Editing a two-helix minibinder against a head-to-tail adaptor

The target is the head-to-tail adaptor from Ectothiorhodospiraceae, possibly one domain of a longer protein: MITSKRNVSAYDGLPLDGGNRKIPNGPLFEPERVLRLVRDEALTVWARGAIEDAAKWEMDIPALCQLVGKAVMQGRYIGSEWCVQKPNGPWAASDAYKVTISEWNPCARRELDVTWYVKFSIAQTGSVLLSVSNHPEGC
The starting binder is a 64-residue minibinder: SRERERRVARRIEILTELVVRRILARRALYGAGGADDEEEIRRDTIEDLEFLARIARPFLAELQ

A model of the two together, with the target as the first chain:
Amino acid sequence: MITSKRNVSAYDGLPLDGGNRKIPNGPLFEPERVLRLVRDEALTVWARGAIEDAAKWEMDIPALCQLVGKAVMQGRYIGSEWCVQKPNGPWAASDAYKVTISEWNPCARRELDVTWYVKFSIAQTGSVLLSVSNHPEGC
Amino acid sequence: SRERERRVARRIEILTELVVRRILARRALYGAGGADDEEEIRRDTIEDLEFLARIARPFLAELQ
Repeated sequence: MITSKRNVSAYDGLPLDGGNRKIPNGPLFEPERVLRLVRDEALTVWARGAIEDAAKWEMDIPALCQLVGKAVMQGRYIGSEWCVQKPNGPWAASDAYKVTISEWNPCARRELDVTWYVKFSIAQTGSVLLSVSNHPEGC
Repeated sequence: SRERERRVARRIEILTELVVRRILARRALYGAGGADDEEEIRRDTIEDLEFLARIARPFLAELQ
């Protein structure tokens, strides 16, 4: 059974066969557009890795939206690339950010800075964020 | 402990909700699918449920 590549994101194109998945000249999605979707909590946890991240770090939709919002407002864009939802696709063109958030750490019993790696796309309909990855750096 | 049980339950609830919502929203997220996509949707749904079970198993093991 052979499946063709399918792009489900609001950025035209497809990843190159066997090639570089990086996408130049990002960010692909304007921060203001992302923030409107964040405000509406229009987010689905799309990639399998993002589902695992959400369960591990106990993040529901409002928490994920807040993280994405902080990433585009306060974070640093670090690149764009084609990502898969699961083995054999489908694919989405995604933007990646790092954002440092001060979080209370129960083990240290104080506020500590945690840098989050956040990656997302926008569905081809334009109506919802596709969450791809959300985890502390080094995790 | 009771804290461990609450954490495991929370993680499973989040995981289950997110997977189910993704399954229910698939067509709305990507635009209209044709009728010839019904088998792919069924297969994709089964794979997501199998993935849910695979991830949840270690969490359930923590309860013992």

Proteins of this family help join the head of a tailed phage to its tail. Everything below, the shapes of the complexes as well as the effects of the edits, comes from computed models and not from experiments, so read each effect on binding as a prediction.

The site on the target combines several surfaces. A helix supplies R48, I51, E52, A54, A55 and K56, with E58 and M59 in the loop just after it and I61 in a further helical stretch. Beside these lies a strand with L43, T44 and V45, leading into W46. Loops add R6, V8, Q85 and K86. The site therefore offers greasy patches (I51, A55, V45, I61) set among charged side chains, both positive (R48, K86, R6) and negative (E52, E58).

The binder meets this surface with two helices. In the starting model, helix 1 sets I14, L15 and L18 against the target's apolar patches, while R7, R10 and R11 sit near its acidic residues E58 and D60. Helix 2 places D44 and E47 near the target's K86, and F51, I55 and F59 along the target helix. Each design below changes one binder residue in the running best, which at first is the starting binder.

The first design carries the edit R11K. R11 is on helix 1, where it lies against the target's E58, forms a salt bridge with it, and hydrogen-bonds to the backbone of K56. The edit is predicted to be neutral, and the running best stays as it was. K11 still rests against E58, but the hydrogen bond and the salt bridge are no longer seen. Lysine keeps the positive charge beside an acidic residue, which may be why so little changes.

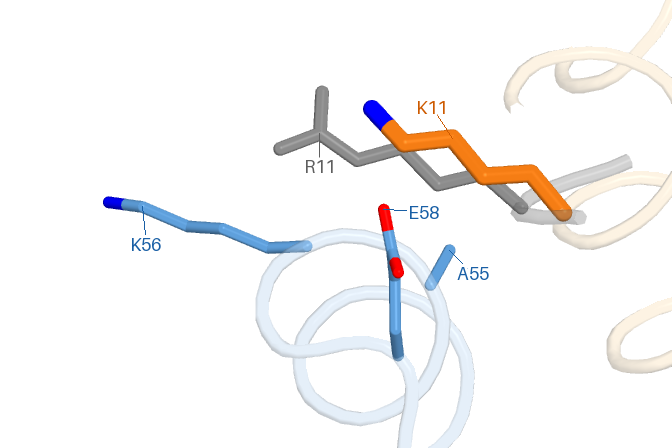
Close-up of R11K, with the old side chain in gray, the new one in orange and target residues A55, K56 and E58 in blue. Dashes in these pictures mark polar contacts in a single prediction; the discussion ignores those that don't recur across predictions.

The next design carries R22L, further along helix 1. R22 hydrogen-bonds to the backbone of the target's W46 and lies against that residue, but it also sits close to R48, another positive charge. Swapping it for leucine is predicted to be beneficial, and the edit is carried forward. L22 now contacts T44 and W46. Elsewhere, the backbone of E47 gains a hydrogen bond to R48, and D48 gains one to Q85. A likely reason for the gain is that leucine removes a like charge from the neighborhood of R48 while offering an apolar side chain to W46.

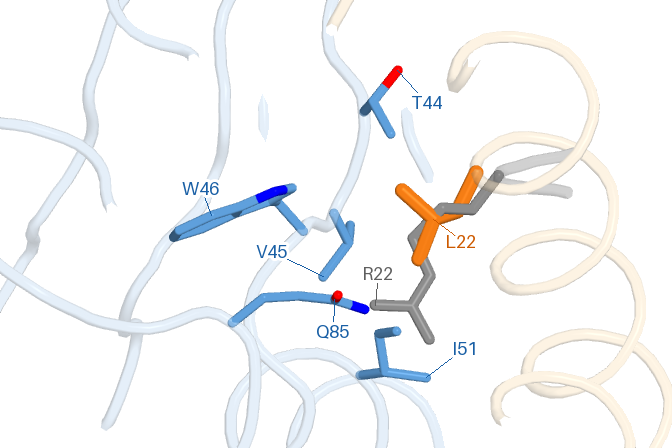
Close-up of R22L, with target residues T44, V45, W46, I51 and Q85.

With L22 in place, the following design returns to position 11 with R11Y. In the running best, R11 touches A55 and E58, hydrogen-bonds to the backbone of K56 and forms a salt bridge with E58. Tyrosine here is predicted to be neutral, so R11 stays. Y11 lies against A55 and K56 and gives up the charged pairing with E58. Other contacts shift too: L15 gains A55 and E47 gains K86, while I55 loses E52 and F59 loses A55. The aromatic ring may make up in surface contact what it loses in charge.

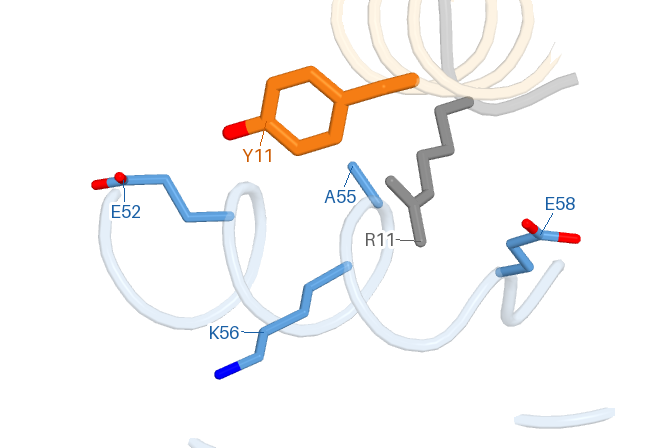
Close-up of R11Y, with target residues E52, A55, K56 and E58.

The next design turns to helix 2 with E47Q. E47 forms a salt bridge with the target's K86, and its backbone hydrogen-bonds to R48. The edit comes out as predicted neutral, and E47 is kept. Q47 retains the backbone hydrogen bond and still rests against K86, now without a charge. Glutamine is close to glutamate in size, which probably lets it keep its place.

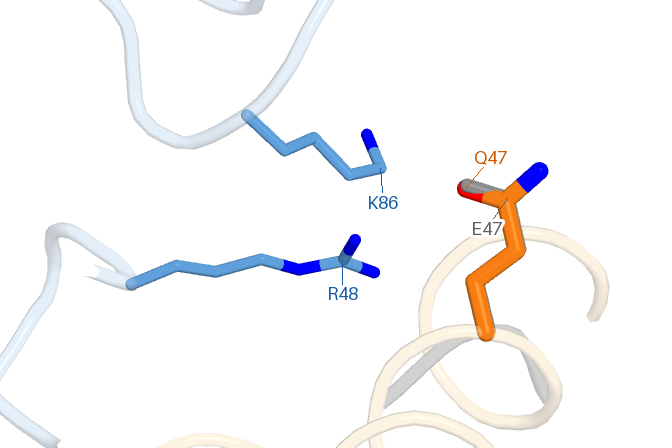
Close-up of E47Q, with target residues R48 and K86.

One residue along, a design tries D48T. D48 pairs with R48 of the target through a salt bridge and hydrogen-bonds to Q85. Its replacement by threonine is predicted to be neutral, and the running best does not change. T48 makes only slight contact with R48, and the backbone hydrogen bond from E47 to R48 disappears, while L29 on helix 1 now reaches V8. Threonine cannot replace the lost negative charge, so this salt bridge seems to add little on its own in the model.

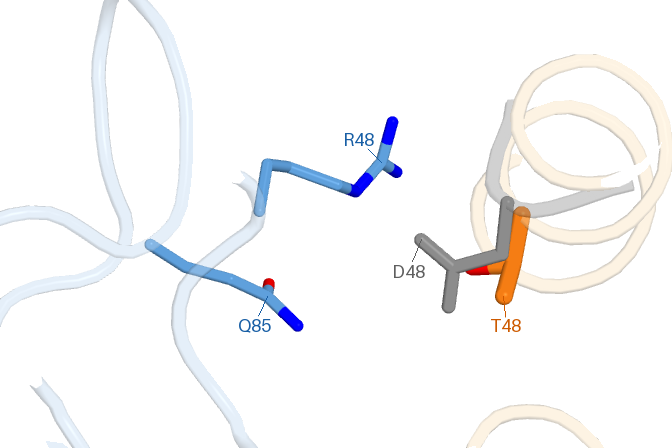
Close-up of D48T, with target residues R48 and Q85.

The same position is then tested with D48Q, again replacing the aspartate that pairs with R48 and Q85. This edit, too, is predicted to be neutral, and D48 remains. Q48 has only light contact with R48, Q85 and K86. Around it, I14 gains A54, L15 gains A55 and L29 gains T44, but R21 loses its hydrogen bonds to the backbones of E41 and L43, and Y30 loses R6. Like threonine, glutamine is uncharged, which supports the view that the charge at position 48 is not essential by itself.

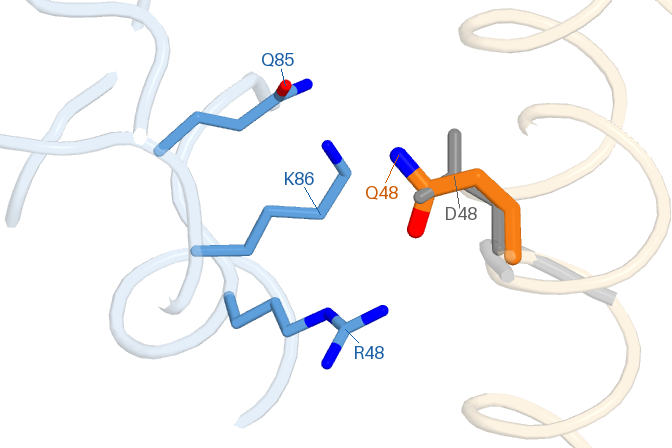
Close-up of D48Q, with target residues R48, Q85 and K86.

The next design brings back R11K, this time in a binder that already carries L22. The arginine it replaces touches A55 and E58, hydrogen-bonds to the backbone of K56 and forms a salt bridge with E58. In this setting the edit is predicted to be beneficial, and K11 joins L22 in the running best. K11 lies against A55, K56 and E58, a wider footprint than lysine had in the starting binder. Even so, the contacts do not clearly explain the gain, since the arginine's polar links are lost. The useful lesson is that the same edit can be judged differently once its surroundings change.

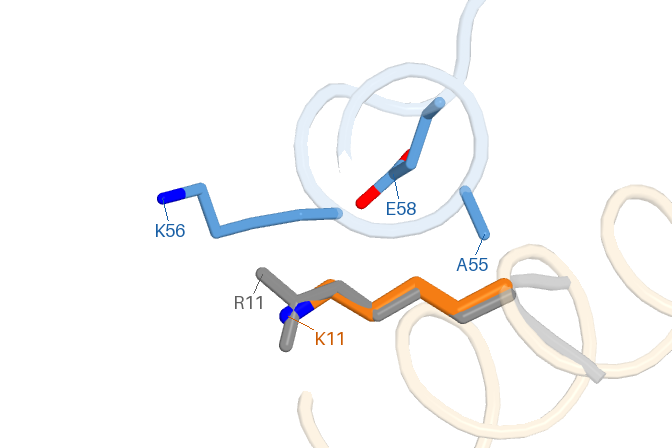
Close-up of R11K in the binder carrying L22, with target residues A55, K56 and E58.

Next comes I14Y, in the middle of helix 1. I14 is an apolar residue touching A55, E58 and M59. Tyrosine in its place is predicted to be deleterious, and I14 stays. Y14 contacts A54 and M59 and hydrogen-bonds to the backbone of M59. Nearby, R10 loses its contact with E58 and its salt bridge with D60, and K11 loses K56, while E47 gains K86. The bulky, rigid ring may fit poorly here, even though it finds a new hydrogen bond.

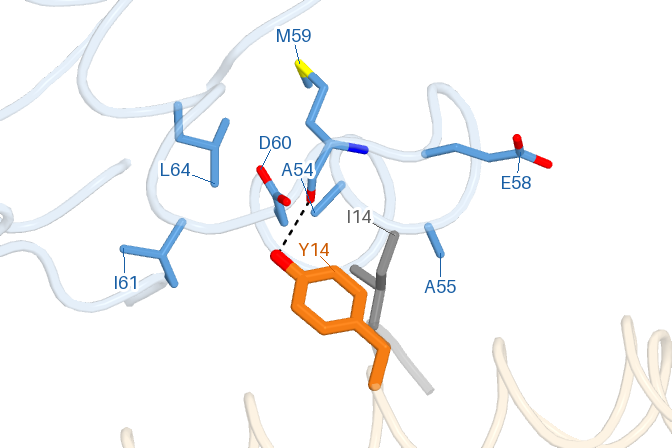
Close-up of I14Y, with target residues A54, A55, E58, M59, D60, I61 and L64.

Another design makes the edit D36E, near the start of helix 2. D36 has no steady contact with the target. The swap is predicted to be neutral, and D36 is retained. E36 makes no steady contact either, and the negative charge is preserved, so there is little reason to expect a change.

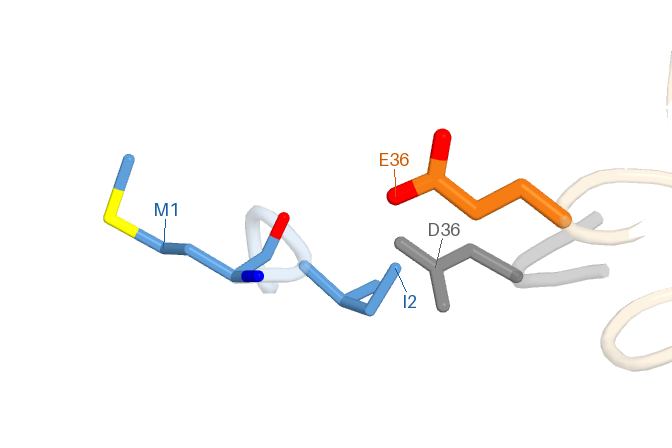
Close-up of D36E, with target residues M1 and I2.

The following design replaces an aromatic residue on helix 2: F51K. F51 lies over R48 and I51 of the target helix. The edit is predicted to be strongly deleterious, and the running best keeps F51. K51 still touches R48 but no longer reaches I51, and the backbone hydrogen bond from E47 to R48 is lost. The likely trouble is a positive charge placed beside another one, where an apolar ring had been covering an apolar neighbor.

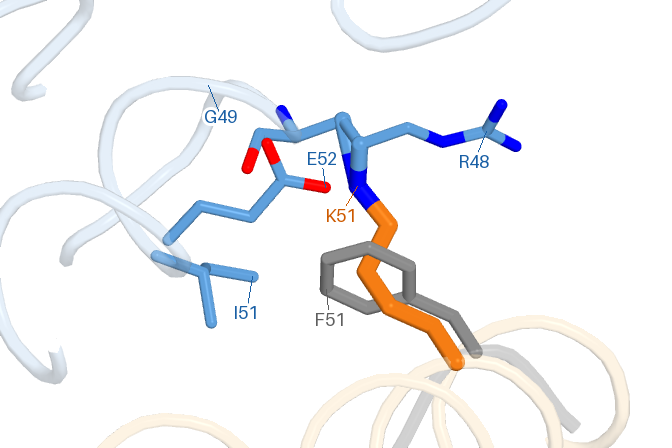
Close-up of F51K, with target residues R48, G49, I51 and E52.

Position 14 is tried again with I14R, replacing the isoleucine that touches A55, E58 and M59. Here the change is predicted to be neutral, and I14 stays in the running best. R14 contacts only E58. R10 again loses E58 and D60, and K11 again loses K56, while E47 gains K86 and F51 gains E52. Because these same losses around R10 and K11 accompany I14Y, they cannot by themselves account for the tyrosine's worse result. Arginine is long and flexible, and its positive charge near E58 may offset the lost apolar contact.

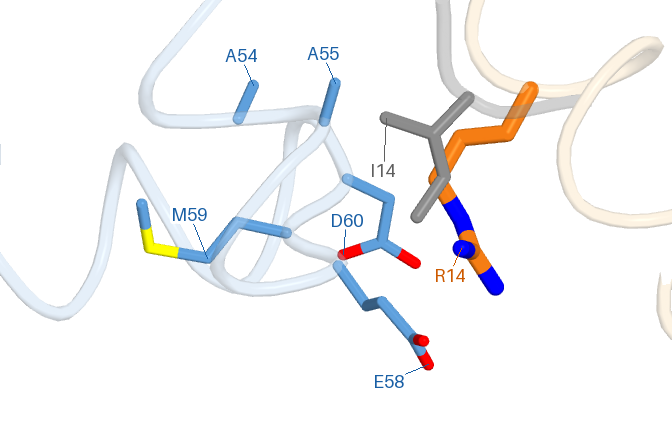
Close-up of I14R, with target residues A54, A55, E58, M59 and D60.

A gentler edit at position 51 is F51Y, which keeps the ring and adds a hydroxyl. The original F51 covers R48 and I51. This edit is predicted to be deleterious, though less severely than F51K, and F51 is kept. On paper Y51 looks well connected: it touches R48, I51 and E52, and hydrogen-bonds to E52 and to the backbone of R48. Meanwhile I14 loses A55, L18 loses I51, and R21 loses its hydrogen bond to the backbone of E41, although V19 gains I51 and E47 gains K86. The added polar group may cost more in this apolar contact than its hydrogen bonds return.

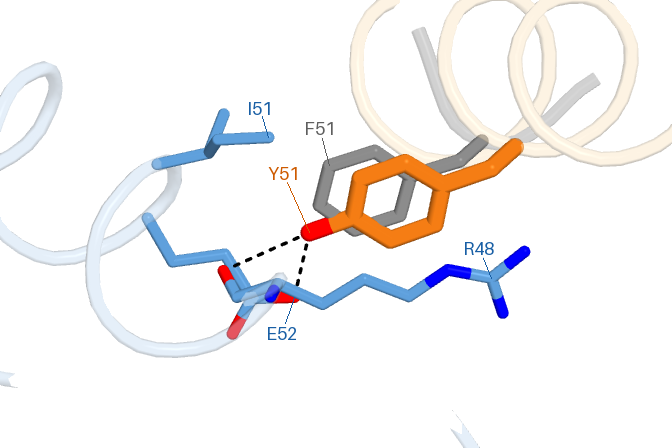
Close-up of F51Y, with target residues R48, I51 and E52.

The next design makes the edit E39N, early in helix 2, where E39 has no steady contact with the target. It is predicted to be deleterious, so E39 stays. N39 touches nothing steadily either. Elsewhere, I14 trades A55 for A54, contact with I51 passes from L18 to V19, I55 loses E52, and E47 gains K86. These rearrangements are mixed, and the contacts do not explain the result.

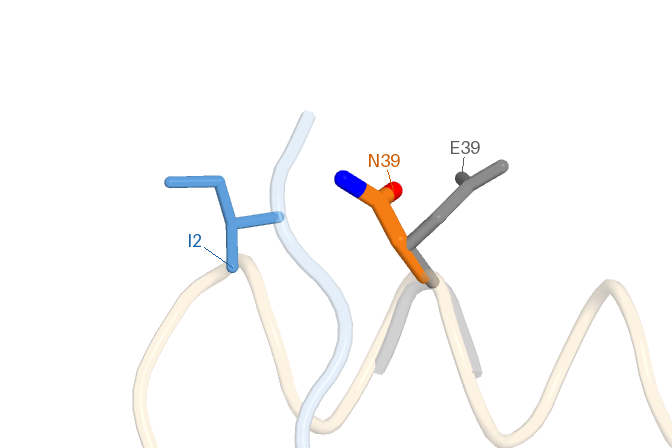
Close-up of E39N, with target residue I2.

D44A, also on helix 2, removes an acidic side chain that forms a salt bridge with the target's K86. The effect is predicted to be neutral, and D44 remains in the running best. A44 has no steady contact with the target. E47 also pairs with K86 in the running best, which may soften the loss.

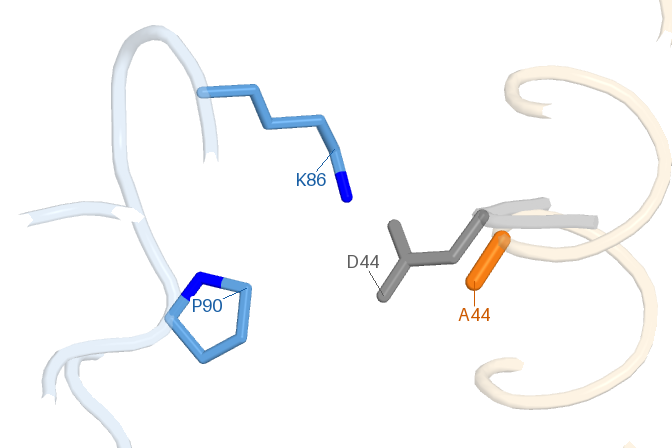
Close-up of D44A, with target residues K86 and P90.

A further design tests E47D. E47 forms salt bridges with both R48 and K86, and its backbone hydrogen-bonds to R48. Shortening the side chain is predicted to be neutral, and E47 is kept. D47 holds on to the salt bridge with K86 and the backbone hydrogen bond but loses the salt bridge with R48. Aspartate has the same charge, which plausibly preserves most of what matters here.

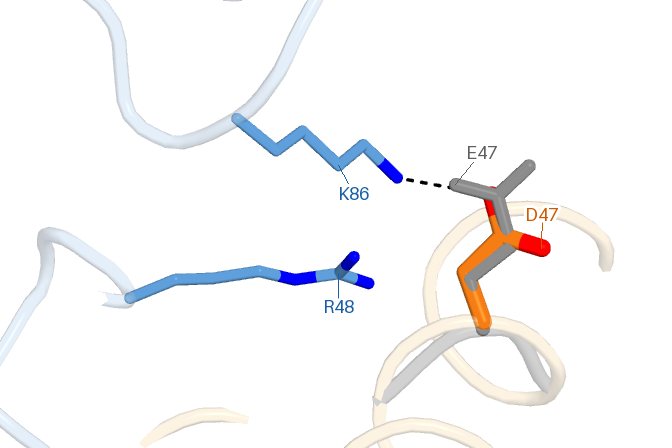
Close-up of E47D, with target residues R48 and K86.

Position 36 returns with D36N, which removes the negative charge that D36E preserves. D36 has no steady target contact. The edit is predicted to be neutral, and D36 stays. N36 makes no steady contact either; this far from the interface, the charge appears to matter little.

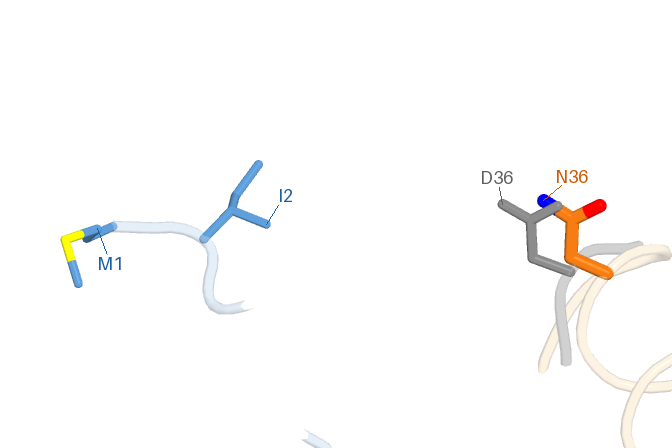
Close-up of D36N, with target residues M1 and I2.

The next design carries P58G, near the end of helix 2. P58 has no steady contact with the target, but it sits right beside F59, which does. The edit is predicted to be beneficial, and G58 is carried forward. G58 touches nothing on the target. F59 gains K56 while L18 loses I51, so the contacts alone do not settle the matter. Glycine is smaller and more flexible than proline, which may let the neighboring F59 settle better.

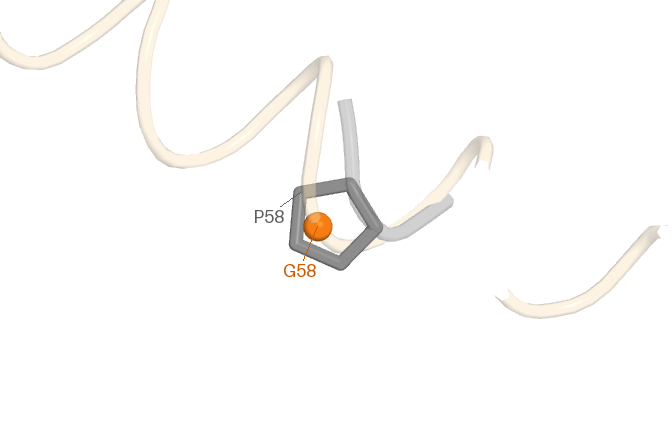
Close-up of P58G, where no target residue is close enough to be drawn.

This is where the series stops, and the overall best design is the starting binder with R11K, R22L and P58G. Its predicted improvement over the start is large, and the model is confident in its interface.

The final sequence is: SRERERRVARKIEILTELVVRLILARRALYGAGGADDEEEIRRDTIEDLEFLARIARGFLAELQ

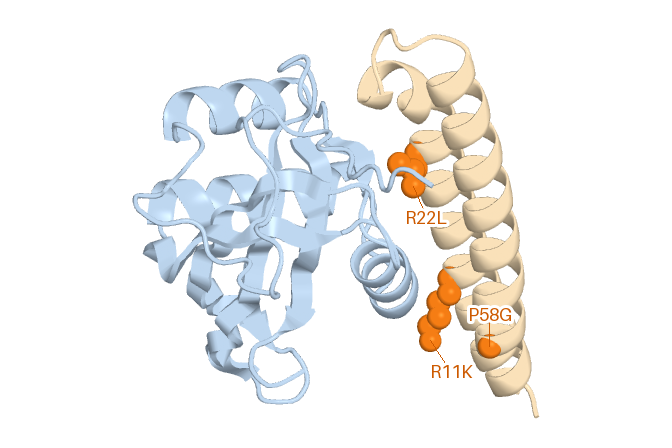
The whole final complex, with the target in pale blue, the binder in pale orange and the side chains that differ from the start as orange spheres.

What does this target seem to want from a binder? Above all, the predictions favor an apolar aromatic side chain at position 51, lying over the target's R48 and I51. Phenylalanine suits it; a hydroxyl on the ring is predicted to hurt, and a positive charge to hurt far more. At position 22, near W46 and T44, they favor leucine over an arginine crowding R48.

Along helix 1, L15 and L18 cover A55, V45 and I61, and on helix 2, I55 and F59 lie along E52, A55 and K56. These positions were never edited, so keeping them apolar is advice drawn from their contacts alone. At position 14, isoleucine remains a sound choice: arginine is tolerated, but tyrosine is not favored. Position 11 accepts arginine, lysine or tyrosine, with lysine favored once L22 is present.

The acidic residues D44, E47 and D48 suit the target's K86 and R48, yet each tolerates at least one uncharged replacement. They were tested singly, so removing them together could still be costly. Away from the contacts, the predictions favor keeping E39 and placing glycine at 58, for reasons the models leave open, whereas position 36 is forgiving. The things to avoid are positive charge beside R48, polar groups added to the ring at 51, and the assumption that a new hydrogen bond always means tighter binding.